# Sequence Changes in a Minibinder Against a MepB Family Protein

The target was a MepB family protein from Bacteroidota.

Target sequence: MNDHLKIIKEEVYERCNLYLTGYQKELESKEYDACTFQLNELKIIFRSSKITPKKIGQFVTFWKRNGNGPIEPFEESDAFDFFVVNVRTEINMGQFVFPKSILVKNGIVSTSKKEGKRAIRVYPSWDQPTNTTAMRTQKWQLDYFFKVNKDVDYEKVKQLYCGN

Starting minibinder sequence: QQQSLAELRAELQELFRQEEEVQEELKKSGGNSKNLKKKIISIEDQIEDVLEQIDLLEDDDDDDSDSFHHHHHHHHHQ

A model of the two together, with the target as the first chain:
Amino acid sequence: MNDHLKIIKEEVYERCNLYLTGYQKELESKEYDACTFQLNELKIIFRSSKITPKKIGQFVTFWKRNGNGPIEPFEESDAFDFFVVNVRTEINMGQFVFPKSILVKNGIVSTSKKEGKRAIRVYPSWDQPTNTTAMRTQKWQLDYFFKVNKDVDYEKVKQLYCGN
Amino acid sequence: QQQSLAELRAELQELFRQEEEVQEELKKSGGNSKNLKKKIISIEDQIEDVLEQIDLLEDDDDDDSDSFHHHHHHHHHQ
């Protein structure tokens, strides 16, 4: 388990009665810390994003492989509850908690009618994109975002994962 | 020197074809070839690099700061 996920587990999840089990590190997409786990009974697909110096926001891959098949976008019928993206800079850390439904709505997860995406860009609260498309994307993404600092909003964390 | 979005998308499709070929070869070898597994990982790394390059360029079509003569979502204005 990478060090940043360990910090989130100990300082955020456990304080919200979210207990991490069933951790499986992926052999592929290692640059993005690809893994799966459960928080209580919630099925999590996890990635860490990376900074790309030429463009505001952070880049993260989000694809699967079925057996020996090619890489594919995730599908609406796949058994997961959330796509969770850890984001950080030298001085900031945060997490996006994307339920499958919002990923379907935004064309990231495949449906029978439309192929999803194999990668996305995320815009944490400390980034200020100036492109109109990026600003619209950040607006909906921030509904699913919390900062990891001394003053974590534990009520928002519980609301995101537990649906209150 | 920098590839266009169309060139990157064509490269992505070629990498998908290459991956499919190596996956089929691995299947025929019984799934145990260390060299073929390494080749798949190398192709995946290239795919992820191309996806990143495409992402860096994707906003060009929706740039609202275009030239003076154009005002729309794919706007060009001064």

Structures and outcomes alike were computed, not measured: the effect of each sequence change was inferred from how a structure prediction model scored the interface.

## 1. Positions 44, 51 and 64

The first mutant carried aspartate in place of Glu44, phenylalanine in place of Leu51 and histidine in place of Asp64. The predicted effect on binding to the target was strongly unfavorable, and the starting design remained the baseline. In that design, Glu44 on the second helix formed a salt bridge with the target's Arg65 and packed against Trp63, though it also sat near the like-charged Glu28. Leu51, on the same helix, packed on the target's Ala119, while Asp64 on the third helix made no steady contact. The model placed the mutant too uncertainly for its new contacts to be read, so the loss could not be explained or assigned to one substitution.

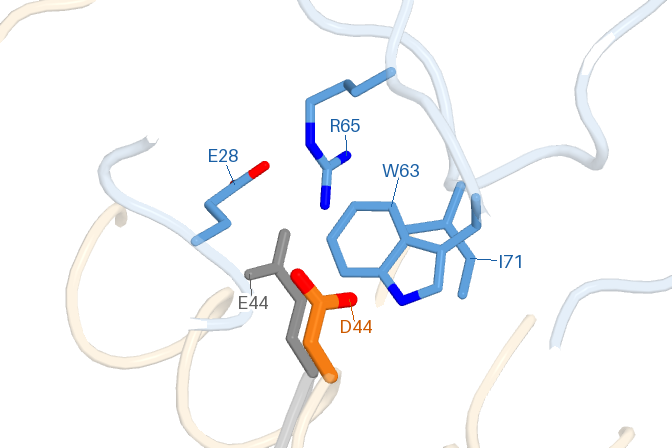
Aspartate in place of Glu44 (old side chain gray, new one orange), laid onto the earlier design's pose, with target residues Glu28, Trp63, Arg65 and Ile71 in blue. Dashes in these pictures mark polar contacts in a single prediction; the text follows the consensus of the predictions, so the two can differ.

## 2. Positions 19, 51 and 59

There was reason to expect, from the model, that methionine in place of Glu19, arginine in place of Leu51 and glutamate in place of Asp59 made binding to the target much weaker. The baseline did not change. Glu19, on the first helix, had formed a salt bridge with the target's Arg65; Leu51 had packed on Ala119; Asp59, in a loop, had touched nothing steadily. Again the mutant's pose was too uncertain to show what replaced these contacts. Uncharged methionine could not have kept the salt bridge, which may have contributed, but the three changes were never separated.

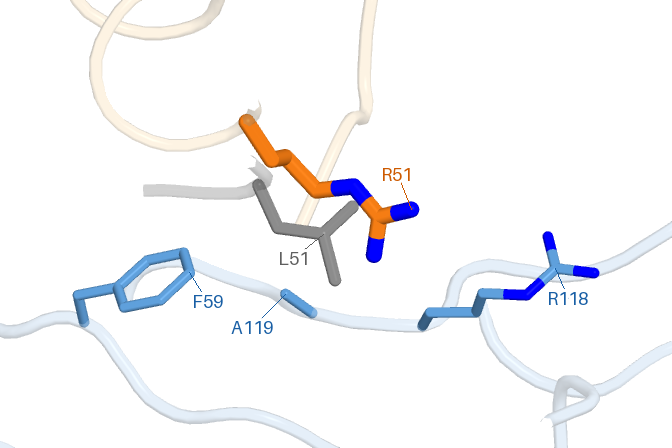
Arginine in place of Leu51, laid onto the earlier design's pose, with target residues Phe59, Arg118 and Ala119.

## 3. Positions 45, 52 and 66

The next mutant had lysine in place of Asp45, methionine in place of Glu52 and serine in place of Asp66. The predicted binding call against the target was a gain, and all three substitutions were carried into a new baseline. Glu52, on the second helix, had made a salt bridge with the target's Lys50 while packing on Thr52 and Phe59. Met52 gave up the salt bridge but kept the packing. Positions 45 and 66 had no steady target contact before or after. A plausible reason for the gain is that an apolar side chain suits the aromatic Phe59, although the other two changes may have helped.

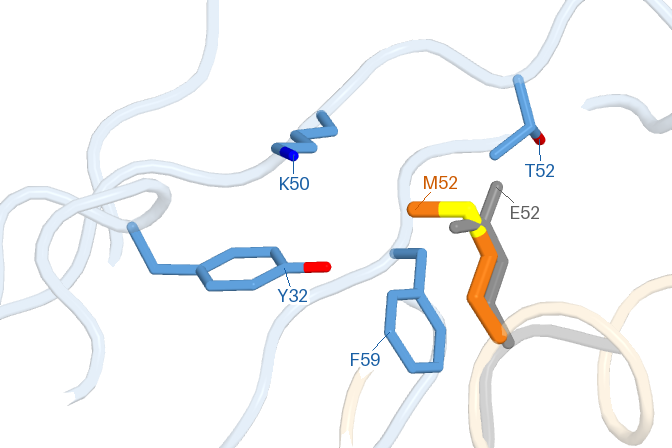
Methionine in place of Glu52, with target residues Tyr32, Lys50, Thr52 and Phe59.

## 4. Positions 31, 55, 56 and 69

Carrying asparagine in place of Gly31, serine in place of Asp55, glutamate in place of Leu56 and lysine in place of His69, the binder was predicted to attach to the target more firmly. All four substitutions joined the baseline. At the end of the second helix, Leu56 had packed only on the target's Thr52. Glu56 hydrogen-bonded to Thr52 and, through its side chain, to the backbone of Lys54 and Lys55, and it also packed on Pro53. Ser55 kept its own backbone's hydrogen bond to Lys55 and its packing on Phe59 and Arg121, but exchanged a salt bridge with Arg121 for a hydrogen bond. Asn31, in a loop, gained a hydrogen bond to Asn68, and Lys69 came only faintly near Lys114. The negative charge of Glu56 probably suited this lysine-bearing stretch, though its share of the gain was not isolated.

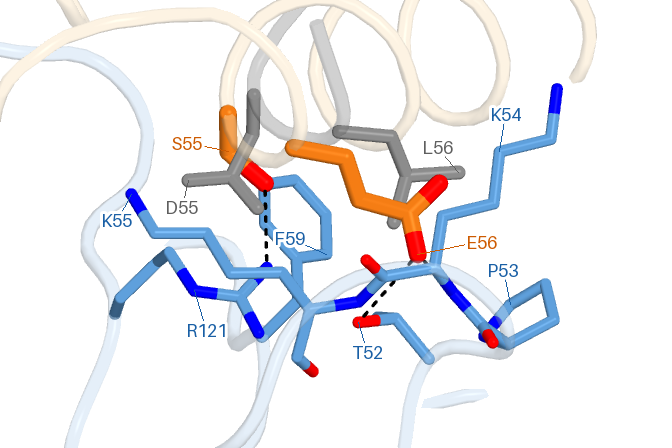
Glutamate in place of Leu56 and serine in place of Asp55, with target residues Thr52, Pro53, Lys54, Lys55, Phe59 and Arg121.

## 5. Positions 23, 44 and 64

This mutant combined valine in place of Gln23, alanine in place of Glu44 and serine in place of Asp64. The predicted effect on binding to the target was favorable, and the three substitutions entered the baseline. Gln23, on the first helix, had hydrogen-bonded through its side chain to the backbone of the target's Asn68 and Gly69; Val23 packed on Gly69 and Pro70 instead. Ala44 kept only the packing on Trp63, losing contact with Ile71 and a hydrogen bond to the backbone of Ser29. It also removed a negative charge from beside Glu28, a likely benefit. Position 64 remained without steady contact. Elsewhere, Glu19 exchanged its salt bridge with Arg65 for packing on Pro70 and a hydrogen bond to the backbone of Ile71.

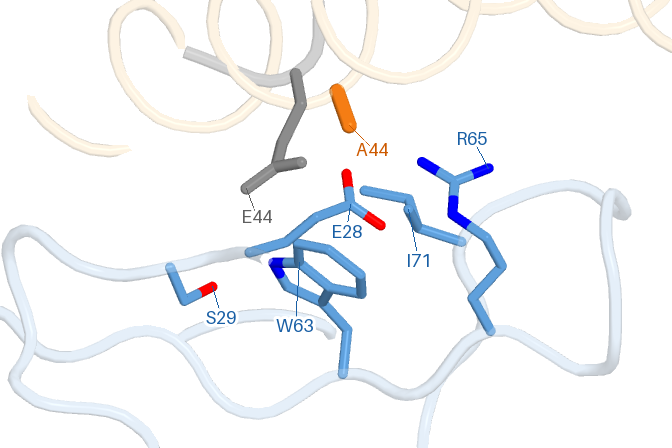
Alanine in place of Glu44, with target residues Glu28, Ser29, Trp63, Arg65 and Ile71.

## 6. Positions 23, 51, 56 and 61

There was reason to expect that tyrosine in place of Val23, phenylalanine in place of Leu51, valine in place of Glu56 and phenylalanine in place of Asp61 made binding to the target neither appreciably stronger nor weaker. The baseline stood. Tyr23 added Asn68 to the packing on Gly69 and Pro70, and Phe51 added Arg118 and Ala119 to the packing on Phe59. Val56, which is apolar, lost the hydrogen bond to the backbone of Lys54 and kept only Thr52. Phe61, in a loop, packed on Ala119, while neighboring Asp60 lost a salt bridge with Lys55. Gains and losses may simply have offset one another.

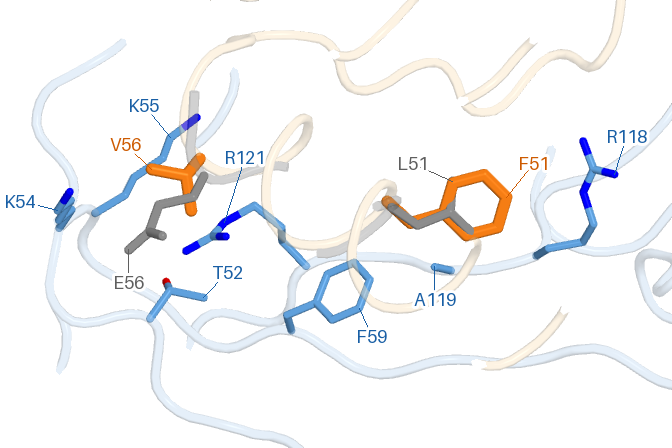
Valine in place of Glu56 and phenylalanine in place of Leu51, with target residues Thr52, Lys54, Lys55, Phe59, Arg118, Ala119 and Arg121.

## 7. Positions 2, 41 and 68

Proline replaced Gln2, alanine replaced Ile41 and tyrosine replaced Phe68. The predicted binding call against the target was essentially no change, so the baseline was kept. Near the start of the chain, Gln2 had hydrogen-bonded to the target's Lys54, a contact Pro2 did not make. On the second helix, Ile41 had packed on Glu28, whereas the smaller Ala41 only grazed Glu28 and Arg65. Position 68 touched nothing steadily with either residue. The lost contacts at positions 2 and 41 perhaps contributed little.

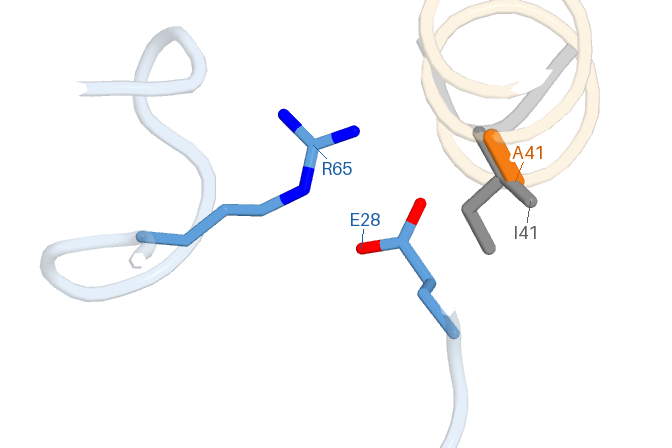
Alanine in place of Ile41, with target residues Glu28 and Arg65.

## 8. Positions 40, 44, 48 and 56

Carrying aspartate in place of Ile40, isoleucine in place of Ala44, serine in place of Glu48 and aspartate in place of Glu56, the binder was predicted to attach to the target less firmly. The baseline was unchanged. Asp40 formed a salt bridge with Arg65, replacing Ile40's packing and backbone hydrogen bond to that residue. Ile44 packed on Ile71 as well as Trp63. Asp56 gained a salt bridge with Arg121 and further contacts around Lys55. Glu48, however, had hydrogen-bonded to Ser29 and Trp63, and Ser48 kept only light contacts. The shorter serine may therefore account for some of the loss, but the four changes were not tested apart.

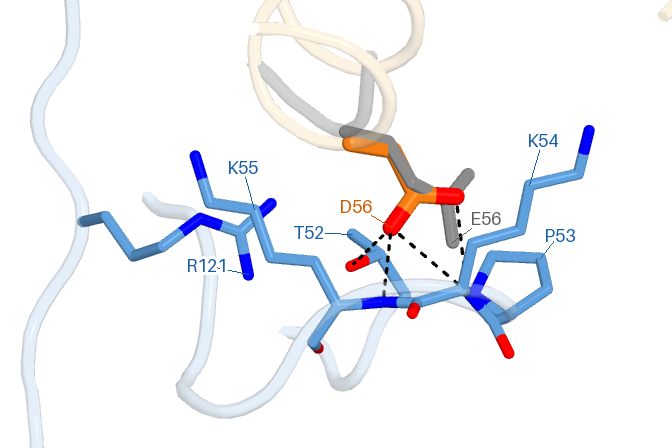
Aspartate in place of Glu56, with target residues Thr52, Pro53, Lys54, Lys55 and Arg121.

## 9. Positions 31, 45 and 52

The mutant had serine in place of Asn31, arginine in place of Lys45 and phenylalanine in place of Met52. Its predicted effect on binding to the target was close to none, and the baseline stayed in place. Ser31 touched Asn68 as lightly as Asn31 had. Lys45 had come to form a salt bridge with the target's Glu31; Arg45 carried the same charge but made no steady contact. Phe52 retained the packing on Thr52 and Phe59 and added Lys50. Both apolar residues at position 52 could evidently be modelled against Phe59.

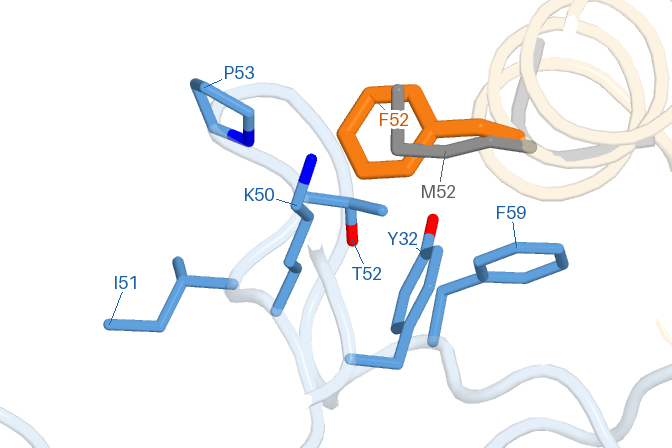
Phenylalanine in place of Met52, with target residues Tyr32, Lys50, Ile51, Thr52, Pro53 and Phe59.

## 10. Positions 23, 58 and 71

There was reason to expect that isoleucine in place of Val23, valine in place of Glu58 and tyrosine in place of His71 left binding to the target about as strong as before. The baseline was retained. Ile23 packed on Gly69 and Pro70 just as Val23 had, as might be expected of two similar apolar side chains. Position 58, in a loop, kept its hydrogen bond to Lys55, which came from the binder's backbone and not from the side chain. Position 71 had no steady contact in either form.

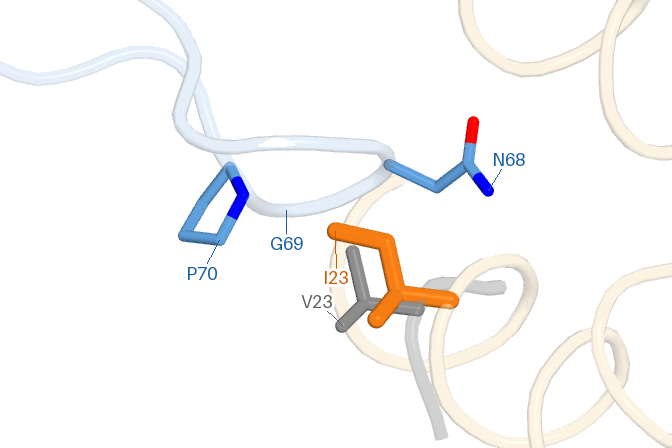
Isoleucine in place of Val23, with target residues Asn68, Gly69 and Pro70.

## 11. Positions 19, 56 and 69

Lysine replaced Glu19, leucine replaced Glu56 and methionine replaced Lys69. The predicted binding call against the target was a large loss, and the baseline was left as it was. Lys19 found a salt bridge with Glu28 but lay close to Arg65, a like charge that probably counted against it. It also lost Glu19's packing on Pro70 and hydrogen bond to the backbone of Ile71. Leu56 kept only Thr52, and Met69 lost faint contacts near Ala119. The whole pose shifted, taking Val23 off Pro70 and Ile40 away from Arg65, so no single substitution could be held responsible.

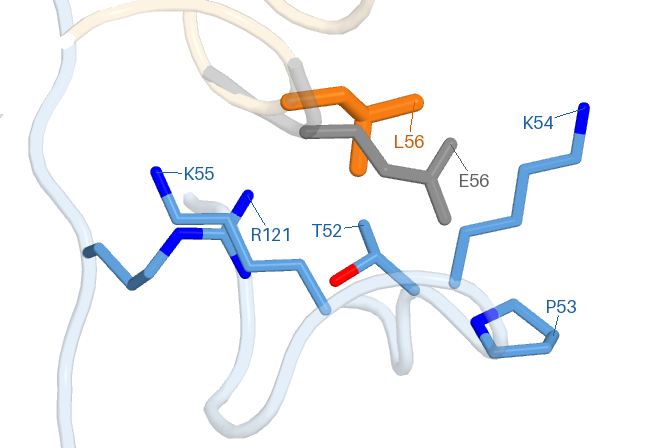
Leucine in place of Glu56, with target residues Thr52, Pro53, Lys54, Lys55 and Arg121.

## 12. Positions 37, 48, 51 and 60

Carrying serine in place of Lys37, methionine in place of Glu48, valine in place of Leu51 and tryptophan in place of Asp60, the binder was predicted to attach to the target with about equal firmness. The baseline persisted. Met48 lost the hydrogen bonds to Ser29 and Trp63 but still packed on Thr61 and Trp63. Val51 held Phe59, and position 37 stayed on the fringe near Asn68. Asp60 had made a salt bridge with Lys55 and hydrogen bonds to Tyr123 and Asn131; Trp60 packed instead on Ala119, Ile120 and Arg121. The pose shifted, and the new apolar packing may have compensated for the lost polar contacts.

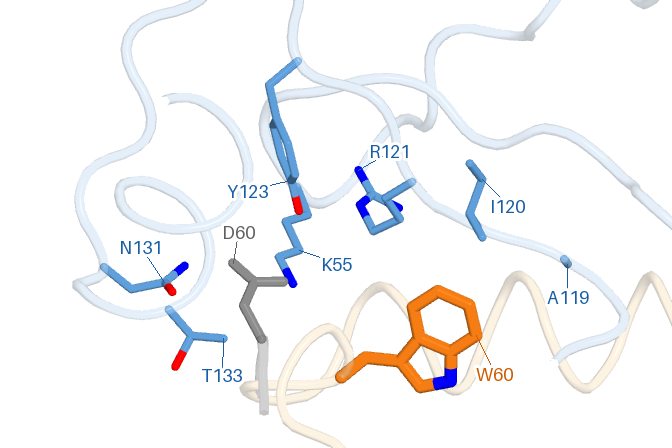
Tryptophan in place of Asp60, with target residues Lys55, Ala119, Ile120, Arg121, Tyr123, Asn131 and Thr133.

## 13. Positions 41, 44, 47 and 52

This mutant carried glutamate in place of Ile41, lysine in place of Ala44, methionine in place of Ile47 and leucine in place of Met52. The predicted effect on binding to the target was unfavorable, and the baseline was not replaced. Met47 still packed on Ile71, and Leu52 on Thr52 and Phe59. Lys44 packed on Trp63 and Ile71. Glu41, by contrast, placed a negative charge near the target's Glu28, a likely source of repulsion. The pose also shifted, and Ile40 lost its contacts with Arg65, so the cause remained shared.

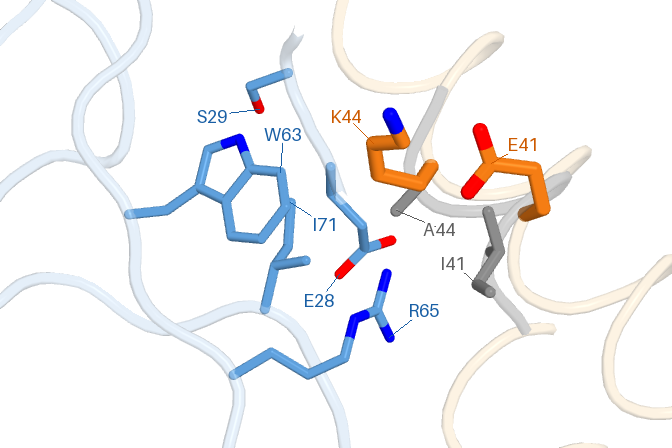
Lysine in place of Ala44 and glutamate in place of Ile41, with target residues Glu28, Ser29, Trp63, Arg65 and Ile71.

## 14. Positions 56, 60 and 70

There was reason to expect that glutamine in place of Glu56, valine in place of Asp60 and tyrosine in place of His70 made binding to the target neither noticeably stronger nor weaker. The baseline held. Gln56 reproduced Glu56's contacts, including the side chain's hydrogen bond to the backbone of Lys54, which suggests that polarity without charge could serve there. Val60 lost every steady contact Asp60 had made, and Tyr70 lost a faint one with Glu115.

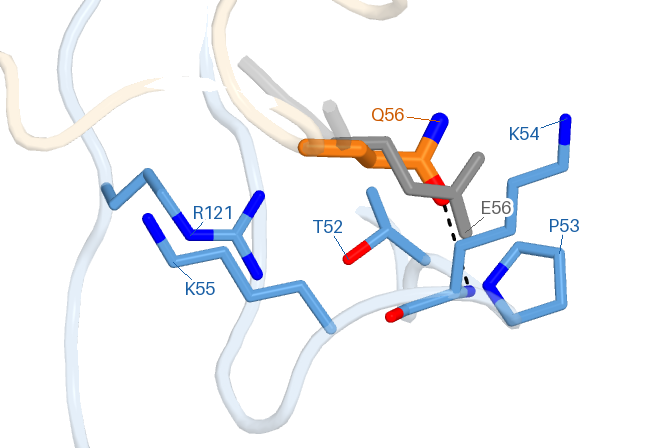
Glutamine in place of Glu56, with target residues Thr52, Pro53, Lys54, Lys55 and Arg121.

## 15. Positions 26, 50 and 70

Asparagine replaced Leu26, threonine replaced Val50 and tyrosine again replaced His70. The predicted binding call against the target was virtually no change, and the baseline continued. Leu26, on the first helix, had packed on Asn68, which Asn26 met only lightly. Position 50 faced no steady partner before or after, and Tyr70 again lost the slight contact with Glu115. Glu19 regained its salt bridge with Arg65, which may have offset the weaker packing.

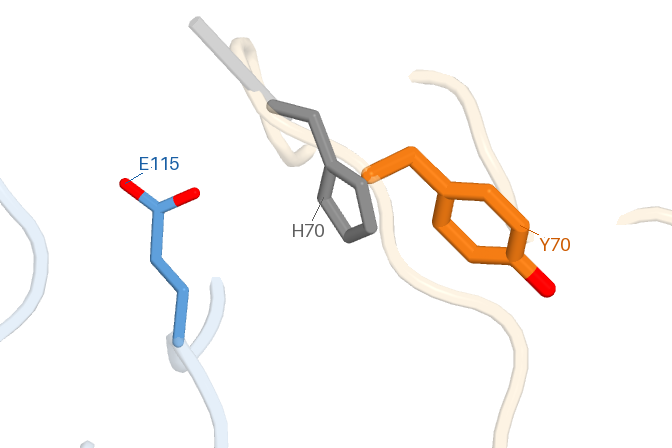
Tyrosine in place of His70, with target residue Glu115.

## 16. Positions 19, 40, 49 and 58

Carrying tyrosine in place of Glu19, methionine in place of Ile40, tyrosine in place of Asp49 and aspartate in place of Glu58, the binder was predicted to attach to the target less firmly. The baseline remained. Tyr19 hydrogen-bonded to Arg65 and packed on Arg65, Pro70 and Ile71, yet lost the bond to the backbone of Ile71. Met40 kept its packing on Arg65 but not its backbone hydrogen bond. Tyr49 removed a like charge near Glu31, and Asp58 lost the backbone hydrogen bond to Lys55. The pose shifted, and Val23, Leu26 and Ile41 each lost packing. The contacts did not single out a cause.

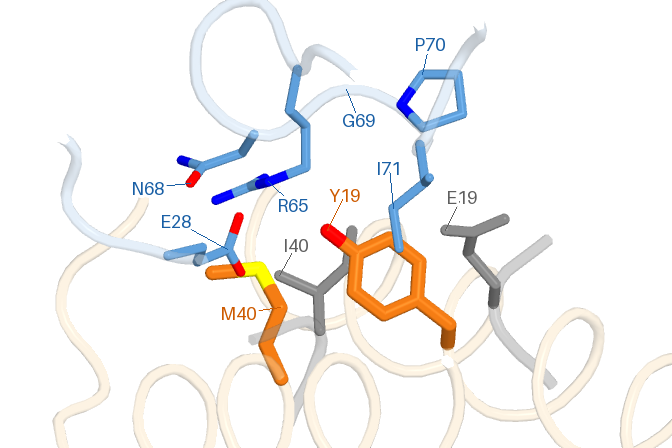
Tyrosine in place of Glu19 and methionine in place of Ile40, with target residues Glu28, Arg65, Asn68, Gly69, Pro70 and Ile71.

## 17. Positions 11, 51 and 65

The mutant had leucine in place of Glu11, methionine in place of Leu51 and alanine in place of Ser65. The predicted effect on binding to the target was nearly nil, and the baseline was kept. Met51 packed on Phe59 and added Arg118 and Ala119, as one apolar residue might do for another. Positions 11 and 65 made no steady contact in either form.

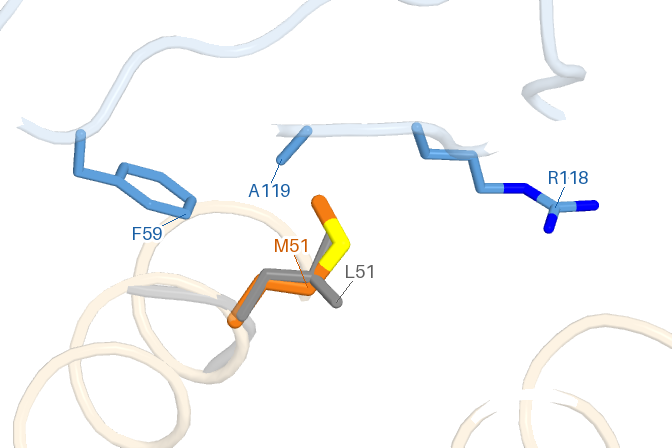
Methionine in place of Leu51, with target residues Phe59, Arg118 and Ala119.

## The Final Design

The best design overall was the mutant from the fifth trial, predicted to bind far better than the starting design.

Final minibinder sequence: QQQSLAELRAELQELFRQEEEVVEELKKSGNNSKNLKKKIISIAKQIEDVLMQISELEDDDDDSSSSFKHHHHHHHHQ

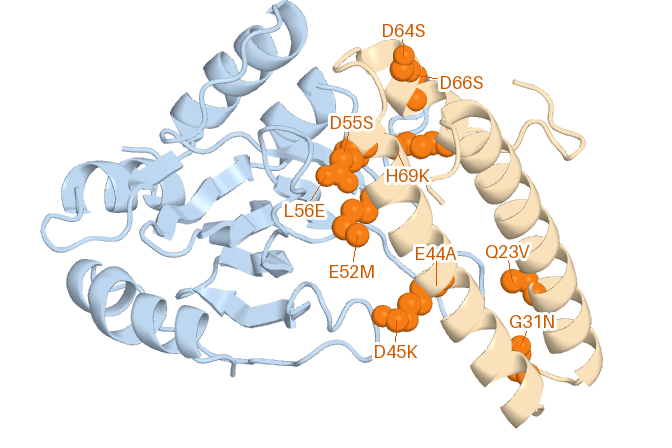
The whole final complex, target pale blue and binder pale orange, with side chains that differ from the start shown as orange spheres.

## What This Target Wants from a Binder

The predictions favored a second helix with an apolar face. Positions 44, 47, 51 and 52 met the target's Trp63, Ile71 and Phe59. Small alanine served at 44, and methionine or phenylalanine at 52. Position 51 accepted several apolar residues in the later baseline; arginine there appeared only in a much weaker mutant. On the first helix, valine, isoleucine or tyrosine at 23 suited Gly69 and Pro70.

Polar and charged groups mattered at the edges. Glu19 deserved keeping: all three mutants that replaced it were predicted weaker, though always alongside other changes. Ile40, beside Arg65, showed the same pattern in two mutants. At 56, glutamate or glutamine reached the backbone of Lys54, yet valine was also tolerated in one combination. Glu48 could become methionine without apparent cost, whereas serine appeared in a weaker mutant. The contacts of Asp60 seemed dispensable.

The clearest caution concerned like charges: negative groups at 41 or 44 near Glu28, and a positive one at 19 near Arg65. Because substitutions were always made in groups, these remain predicted tendencies, not proven rules.